An isoleucine stands out in the target's C-terminal tail, just past two prolines and shortly before the closing pair of glycines. The target is the molybdopterin synthase sulfur carrier subunit from Gammaproteobacteria, and the binder is a 118-residue nanobody. Every structure and binding outcome here is predicted, not measured.

Target sequence: MAFAMTINVLFFASLKEELGLESMTLDVHDSFCNRAELLELLQNKLGRERIAPLLMENVAIAVNQTIEKADFTVQTGDEVAFLPPITGG

Starting nanobody: QVQLQESGGGLVQAGGSLRLSCAASGTTLSSGLTGWYRQAPGKEREFVATIAVDGRKFYADSVKGRFTISRDNAKNTVYLQMNSLKPEDTAVYYCAVMLVEGGDSYYWGQGTQVTVSS

Computed backbone of the complex, before any changes:
């Protein structure tokens, strides 16, 4: 097995409760992985039904404590946090 | 009932600093996801910063490195320290809290105006 690169994934507030999970590590096979690839990896590991809350409109994703508005990439050692919608209403 | 009151806004020259405060009653801010949002004239409200129950902090890219969110649990107050202010930071700043226990409902303050002149 090639040396795996890992990221830490965190789930906050209602997402933590809905998933029943505060955090996990996720292996990334390349030196980077974009938003769509990240969600696909999570779906493969956790199952489509379990990650449905993460796919809801306006769920926020932060990489290393910065909220990403558009598409993004992650690298090994990054911390990726999922937060419920950060715009109120 | 939850009430949030912002203060600390005002007029400041570019490069200056302001500290915003958000005092809460009717809830404990450390029990929810508390943050700052802003809305400039003619624009949609945008996220600025938030602090989670465990104290972890998150920022919009446009303010990271210049703004710092913090919480004083004894005073039930959340702060936004804004340094190196730019004209594009001009907006009404709102405090909001989402309470973890009851789903994804946000409670909002009435806002405080920040104006940064060049």
């Amino acid at each position: 097995m090639a040396f795996a690169m890992t990221i830490n994934v965190l789930f906050f507030a209602s997402l933590k409760e809905e998933l029943g999970l505060e955090s996990m590590t996720l292996d990334v096979h390349d030196s980077f992985c974009n938003r769509a690839e990240l969600l696909e990896l999570l779906q493969n590991k956790l199952g489509r039904e379990r990650i449905a809350p993460l796919l809801m409109e306006n769920v926020a994703i932060a990489v290393n404590q910065t909220i990403e508005k558009a598409d993004f990439t992650v690298q090994t050692g990054d911390e990726v946090a999922f937060l419920p919608p950060i715009t109120g209403g | 009932q939850v009430q949030l009151q912002e203060s600390g806004g005002g007029l400041v020259q570019a490069g200056g600093s302001l500290r915003l405060s958000c005092a809460a009653s009717g809830t404990t801010l450390s029990s929810g996801l508390t943050g700052w949002y802003r809305q400039a004239p003619g624009k949609e409200r945008e996220f600025v910063a938030t602090i989670a129950v465990d104290g972890r902090k998150f920022y919009a890219d446009s303010v990271k490195g210049r703004f710092t969110i913090s919480r004083d649990n004894a005073k039930n107050t959340v702060y936004l320290q804004m340094n190196s202010l730019k004209p594009e930071d001009t907006a009404v700043y709102y405090c909001a809290v989402m309470l973890v226990e009851g789903g994804d409902s946000y409670y909002w303050g009435q806002g405080t105006q920040v104006t940064v002149s060049s």

Numbering runs sequentially along each chain, with no antibody scheme. At the start, that isoleucine, target Ile86, lies against binder Tyr37, Phe47 and Tyr106. In the binder's CDR2, Phe58 covers target Phe12, Ala62, Gln65, Ile67, Ala81 and Leu83. Below, edited residues are always the binder's, and the residues they contact are the target's.

## Design 1

M98L, D104Q and Y106N all fall in CDR3. Met98 rests on target Pro84, Asp104 hydrogen-bonds to Ser14, and Tyr106 bonds to the Pro85 backbone while touching Ile86 and Gly88. This variant is predicted to bind better than the start and becomes the running best.

Leu98 adds contact with Ile86, Gln104 keeps the Ser14 bond, and Asn106 bonds to Thr87 while staying against Ile86. A closer fit around the tail may explain the shared gain.

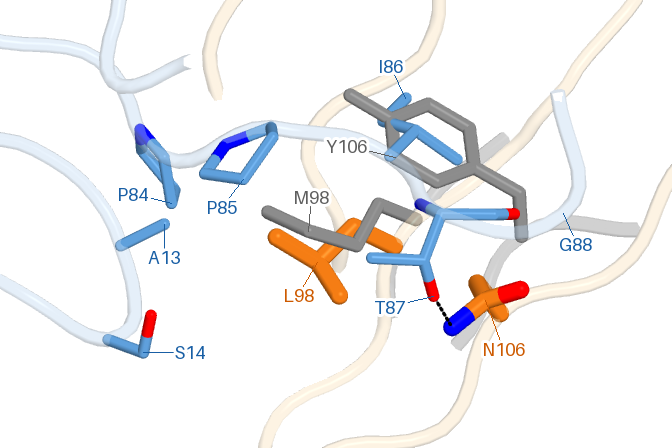
Y106N and M98L near target Pro84, Ile86 and Thr87, with old side chains gray, new ones orange and target residues blue. These views use one predicted model apiece and draw its polar contacts as dashes; some don't hold up in repeat predictions, and the text doesn't count them.

## Design 2

L33F changes a CDR1 leucine lying against target Ala13, Leu83 and Pro84. V100T and Q104L change a valine touching Ala13 and Ser14 and a glutamine bonded to Ser14. The predicted effect on binding: a large impairment.

Phe33 shifts toward Phe12 and off Pro84, Thr100 keeps only Ala13, and Leu104 has no polar side chain for Ser14. The looser hold on Ser14 and Pro84 probably contributes.

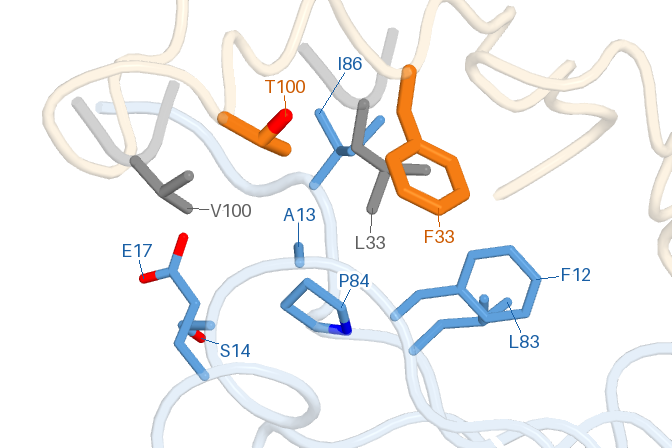
L33F and V100T near target Phe12, Ala13, Ser14 and Pro84.

## Design 3

R56E reverses the charge of an arginine that pairs with target Glu79 and touches Leu10 and Phe12. N106Y replaces the asparagine bonded to Thr87. For this pair, binding is expected to fall sharply.

No reliable bound arrangement emerges. Repulsion between Glu56 and target Glu79 is plausible, though the restored tyrosine may share the cost.

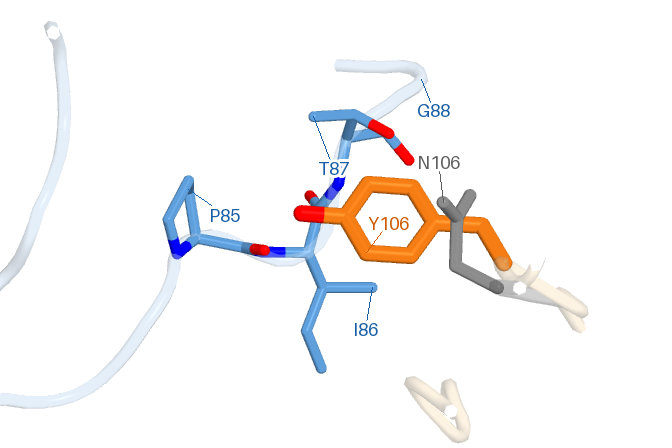
N106Y laid onto the earlier design's pose, beside target Pro85, Ile86, Thr87 and Gly88.

## Design 4

L33V shortens the leucine on target Ala13, Leu83 and Pro84, and Y59T replaces a tyrosine whose backbone pairs with Gln65 and Ile67. This variant is predicted to bind far worse.

Its placement on the target is uncertain. Valine may lack the reach of leucine, and beta-branched threonine could disturb the backbone pairing.

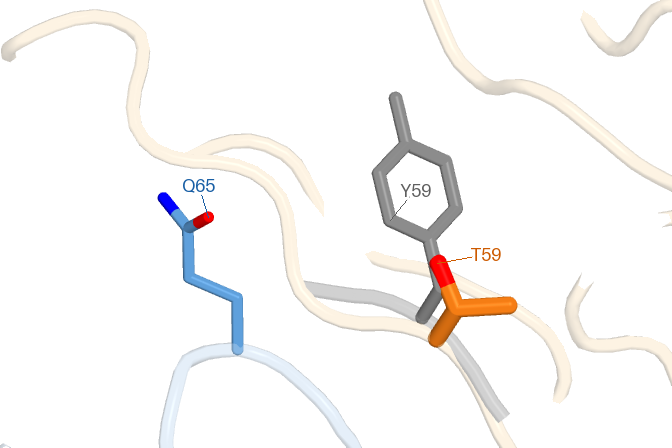
Y59T beside target Gln65.

## Design 5

L33I, R56G and Y59W alter the leucine by target Leu83, the arginine paired with Glu79 and the tyrosine alongside Gln65 and Ile67. The computed call: substantial impairment.

Trp59 keeps the backbone bonds, Ile33 trades Leu83 for Ile86, and Gly56 only grazes Phe12. A new salt bridge from binder Asp54 to target Lys16 apparently cannot offset the losses.

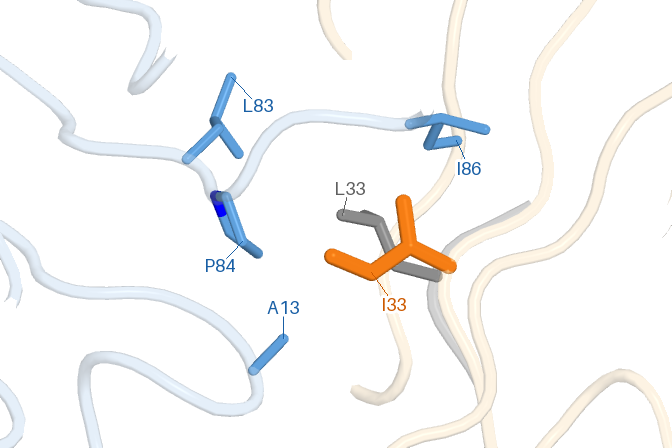
L33I among target Ala13, Leu83, Pro84 and Ile86.

## Design 6

T50L enlarges a threonine that just reaches target Leu83, and A96I enlarges an alanine against Ile86. The model expects binding to fall.

Both new side chains touch Ile86, but binder Asn106 and Trp108 lose their hydrogen bonds to target Thr87. The added bulk may nudge the tail out of position.

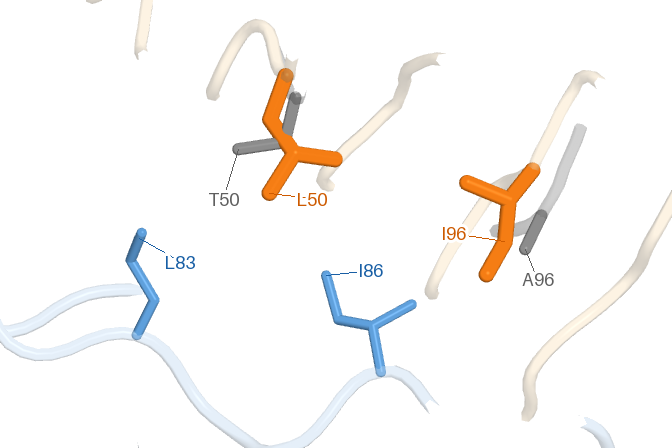
A96I and T50L beside target Leu83 and Ile86.

## Design 7

F58I removes the ring covering the target patch around Phe12, Ile67 and Leu83, while A96L enlarges the alanine on Ile86. In the prediction, this variant binds much less well.

The complex is too uncertain to read contacts from. Isoleucine probably covers less of the patch than a flat ring does, and Leu96 may crowd the tail.

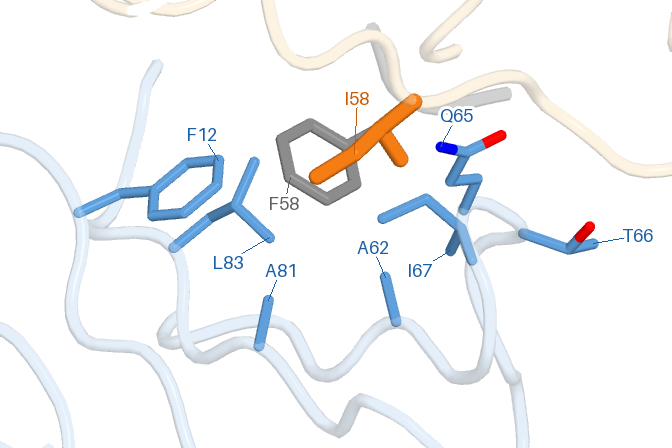
F58I among target Phe12, Ala62, Gln65, Ile67, Ala81 and Leu83.

## Design 8

A96M and N106H change two residues touching target Ile86, the second also bonded to Thr87. The outlook for binding: probable severe impairment.

The model finds no dependable docking. Both replacements are larger, so crowding at the tail is a reasonable guess.

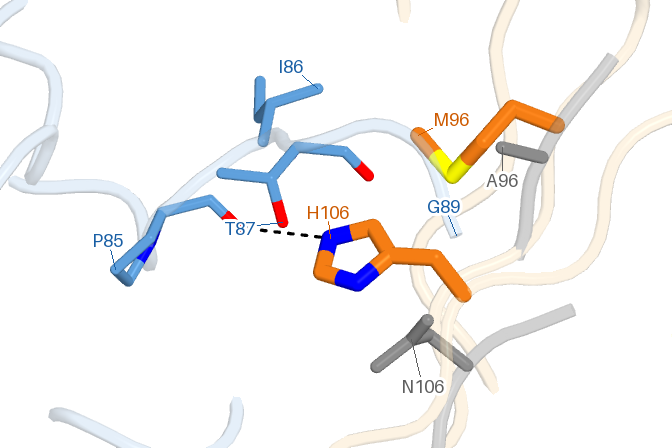
N106H and A96M near target Pro85, Ile86, Thr87 and Gly89.

## Design 9

L33K and L98K put lysines where leucines meet target Pro84. Y59T changes the backbone partner of Gln65 and Ile67, and V100L the valine on Ala13 and Ser14. Predicted binding drops steeply.

No trustworthy interface results. Two positive charges beside a largely nonpolar surface could be costly, but the four edits cannot be separated.

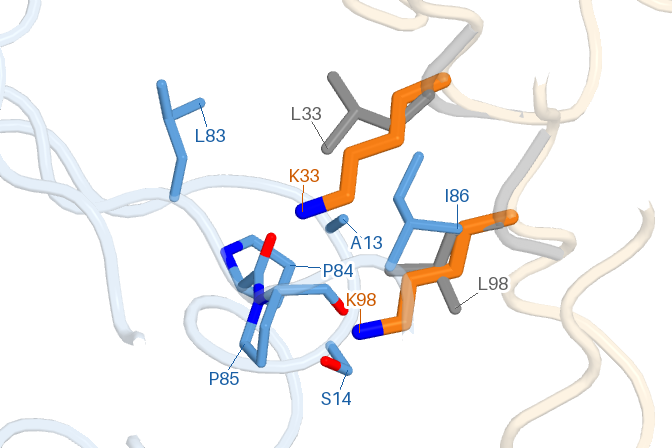
L98K and L33K laid onto the earlier design's pose, near target Ala13, Leu83, Pro84 and Ile86.

## Design 10

K57F replaces a lysine that brushes target Gln65, and V100N replaces the valine on Ala13 and Ser14. This variant is modelled as a weaker binder.

Phe57 gains packing and a backbone hydrogen bond with Gln65, while Asn100 leaves both former partners and only skims Glu17. That loss may outweigh the gain.

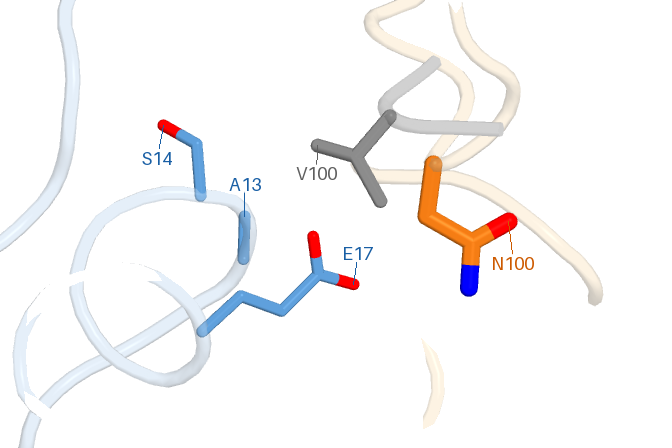
V100N beside target Ala13, Ser14 and Glu17.

## Design 11

A52V enlarges an alanine on target Phe12, and L98E puts an acid where leucine meets Pro84 and Ile86. The predicted effect on binding: improvement. Both edits join those of design 1 in the running best.

Val52 stays on Phe12. Glu98 still touches Pro84 and now hydrogen-bonds to both the backbone and side chain of Ser14. Its methylenes seem to suit the proline and its carboxylate the serine, although Val52 may contribute too.

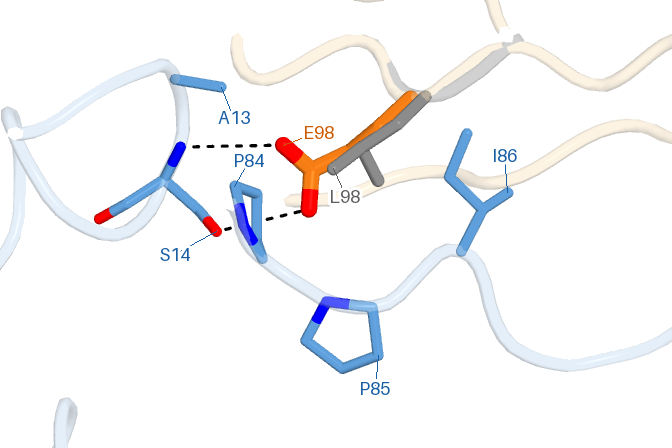
L98E near target Ser14, Pro84 and Ile86.

## Design 12

S31R changes a serine with no stable target contact, and R56M the arginine on Phe12 and Glu79. K57T and Q104P replace residues that now only graze the target, at Gln65 and at Ser14 and Pro85 respectively. Binding is expected to rise, and all four edits enter the running best.

Met56 lies on Leu10 and Gln65, Thr57 makes a backbone hydrogen bond with Gln65, and Pro104 rests on Ser14. Arg31 finds no steady partner. The Glu79 salt bridge is dispensable here, perhaps because the new contacts compensate.

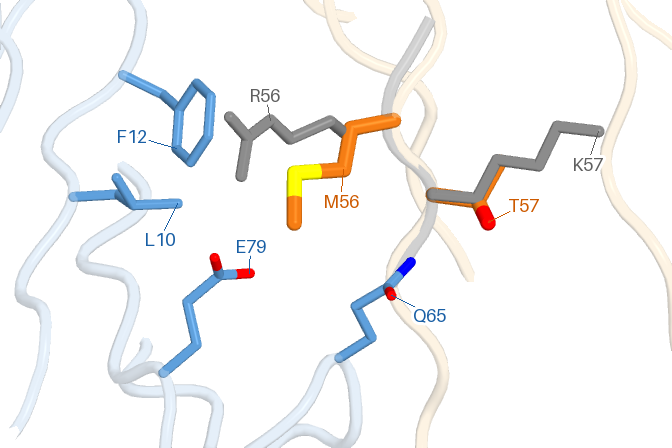
R56M and K57T near target Leu10, Phe12, Gln65 and Glu79.

## Design 13

F58Y adds a hydroxyl to the ring on the target's Phe12 patch. V97Y enlarges a valine hardly touching Ile86, and E98L removes the carboxylate bonded to Ser14. This variant is predicted to bind far worse than design 12.

Its binding position is unresolved. Leucine cannot keep the Ser14 bonds, and the hydroxyl at 58 may fit poorly in a mostly nonpolar patch.

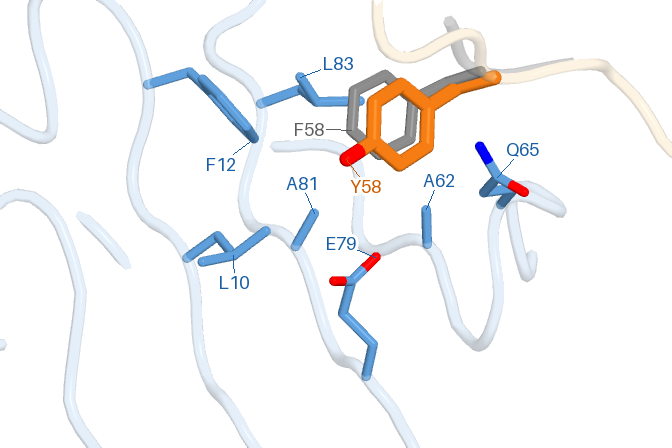
F58Y among target Phe12, Ala62, Gln65, Ala81 and Leu83.

## Design 14

L33D puts a charge where leucine now touches target Ala13, Pro84 and Ile86. F58L removes the ring from the Phe12 patch, and V97A trims the valine near Ile86. The computed call: major impairment.

No convincing complex forms. Weakening two hydrophobic contacts at once is a likely cause.

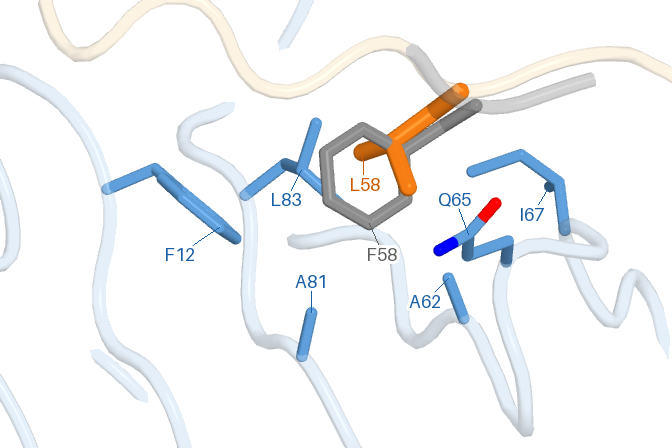
F58L among target Phe12, Ile67, Ala81 and Leu83.

## Design 15

G35L and V97G change residues at the fringe of target Ile86, and Y59N changes the backbone partner of Gln65 and Ile67. The model expects binding to fall a long way.

Asn59 keeps the pairing and Leu35 reaches Ile86, but binder Ala96 loses Ile86, Glu98 loses its bond to the Ser14 backbone, and Val100 leaves Ser14. Leu35 may displace its neighbours, and Gly97 may loosen CDR3.

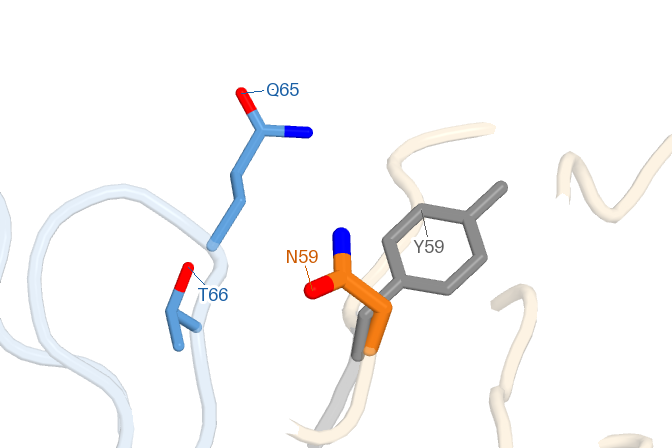
Y59N beside target Gln65 and Thr66.

## Design 16

G35L comes with T57Q and V100M. Gly35 sits just off target Ile86, Thr57 has a backbone bond with Gln65, and Val100 touches Ala13, Ser14 and Glu17. This variant is predicted to bind worse.

Gln57 and Met100 preserve those contacts. Leu35 and binder Glu98 gain Ile86 as binder Leu33 loses it, and packing on target Thr66 and Thr87 thins. The extra bulk seems to rearrange contacts without improving the fit.

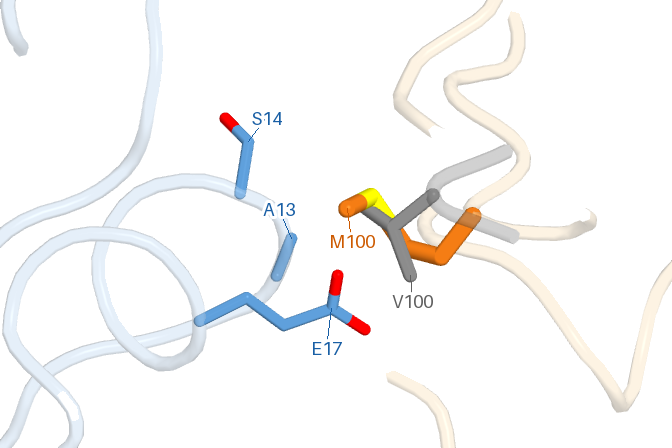
V100M beside target Ala13, Ser14 and Glu17.

## Design 17

L33F enlarges the leucine on target Ala13, Pro84 and Ile86, and V97L the valine skimming Ile86. The outlook for binding: probable heavy impairment.

Phe33 swaps Ala13 for Leu83, and Leu97 has no lasting contact. Binder Phe58 loses target Ile67 and binder Glu98 loses Pro84, suggesting that the larger residues shift how the nanobody sits.

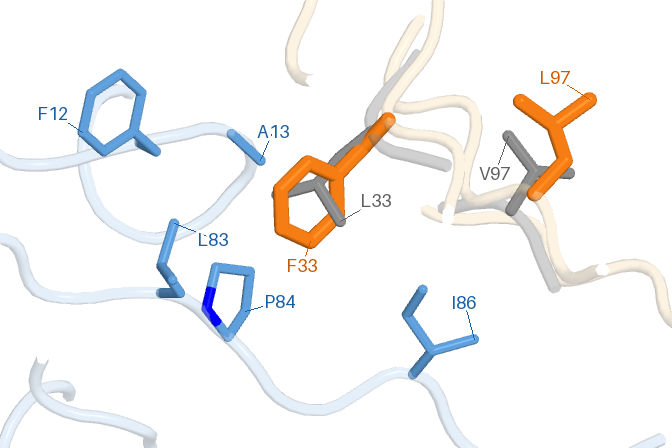
L33F and V97L near target Ala13, Leu83, Pro84 and Ile86.

## Design 18

G35M and A96K lengthen small residues near and against target Ile86, while Y59H changes the backbone partner of Gln65 and Ile67. Computed binding falls sharply.

His59 holds the pairing, but Met35 scarcely reaches Ile86 and Lys96 loses it. Binder Tyr37 and Phe47 gain tail contacts, yet Glu98 loses both bonds to target Ser14. The long side chains probably fit badly beside the tail.

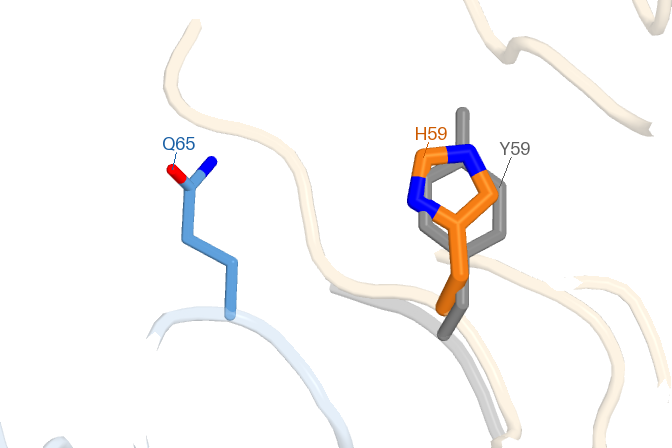
Y59H beside target Gln65.

## Design 19

L33Y and V100F put rings in place of the leucine on target Ala13, Pro84 and Ile86 and the valine on Ala13, Ser14 and Glu17. G35S changes the glycine near Ile86. This variant is predicted to bind far worse.

Both rings keep only Ala13 of their former partners, with Tyr33 adding Leu83 and Phe100 adding Pro84. Ser35 remains marginal. Binder Val52 and Ala96 lose target Phe12 and Ile86 respectively, as though the rings prop the surfaces apart.

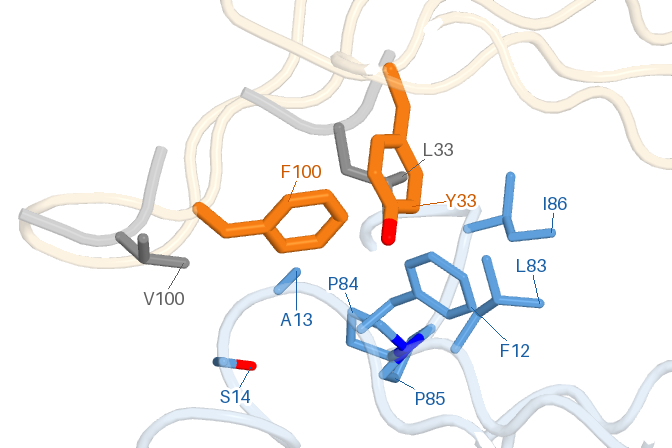
L33Y and V100F near target Phe12, Ala13, Leu83 and Pro84.

## What the predictions favor

The best overall is design 12, predicted to bind far better than the start, with a confidently modelled interface. It carries S31R, A52V, R56M, K57T, M98E, D104P and Y106N.

Final sequence: QVQLQESGGGLVQAGGSLRLSCAASGTTLSRGLTGWYRQAPGKEREFVATIVVDGMTFYADSVKGRFTISRDNAKNTVYLQMNSLKPEDTAVYYCAVELVEGGPSNYWGQGTQVTVSS

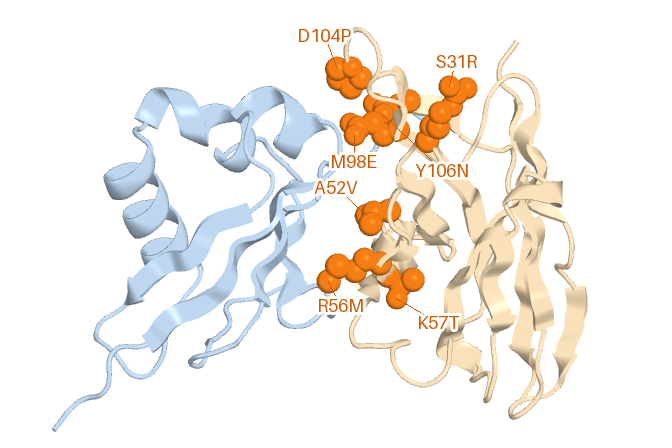
The whole final complex, with the target pale blue, the binder pale orange and side chains that differ from the start as orange spheres.

Every design combines edits, so preferences at single positions are inferences. The predictions favor binder Phe58 over the target's Phe12, Ile67 and Leu83 patch, and binder Leu33 between target Ala13 and Pro84. Every design that changes either fares far worse, even with a similar side chain. The same holds for binder Tyr59, although its backbone bonds often survive replacement and the contacts do not explain the preference.

Around target Ile86, the predictions favor leaving room: binder Gly35 and Ala96 stay small, while Asn106 and Trp108 touch the isoleucine and hydrogen-bond to target Thr87. At target Ser14, they favor a hydrogen-bond acceptor, binder Glu98, flanked by compact Val100 and Pro104. Near target Phe12, Leu10 and Gln65, the binder's nonpolar Val52 and Met56 and a backbone bond from Thr57 appear to suit the surface.

They disfavor extra bulk beside the tail, rings or charges at binder position 33, an acid or glycine at 56, and replacing Val97 despite its slight contact. A new hydrophobic contact is not expected to pay when it costs the hydrogen bonds to target Ser14 or Thr87.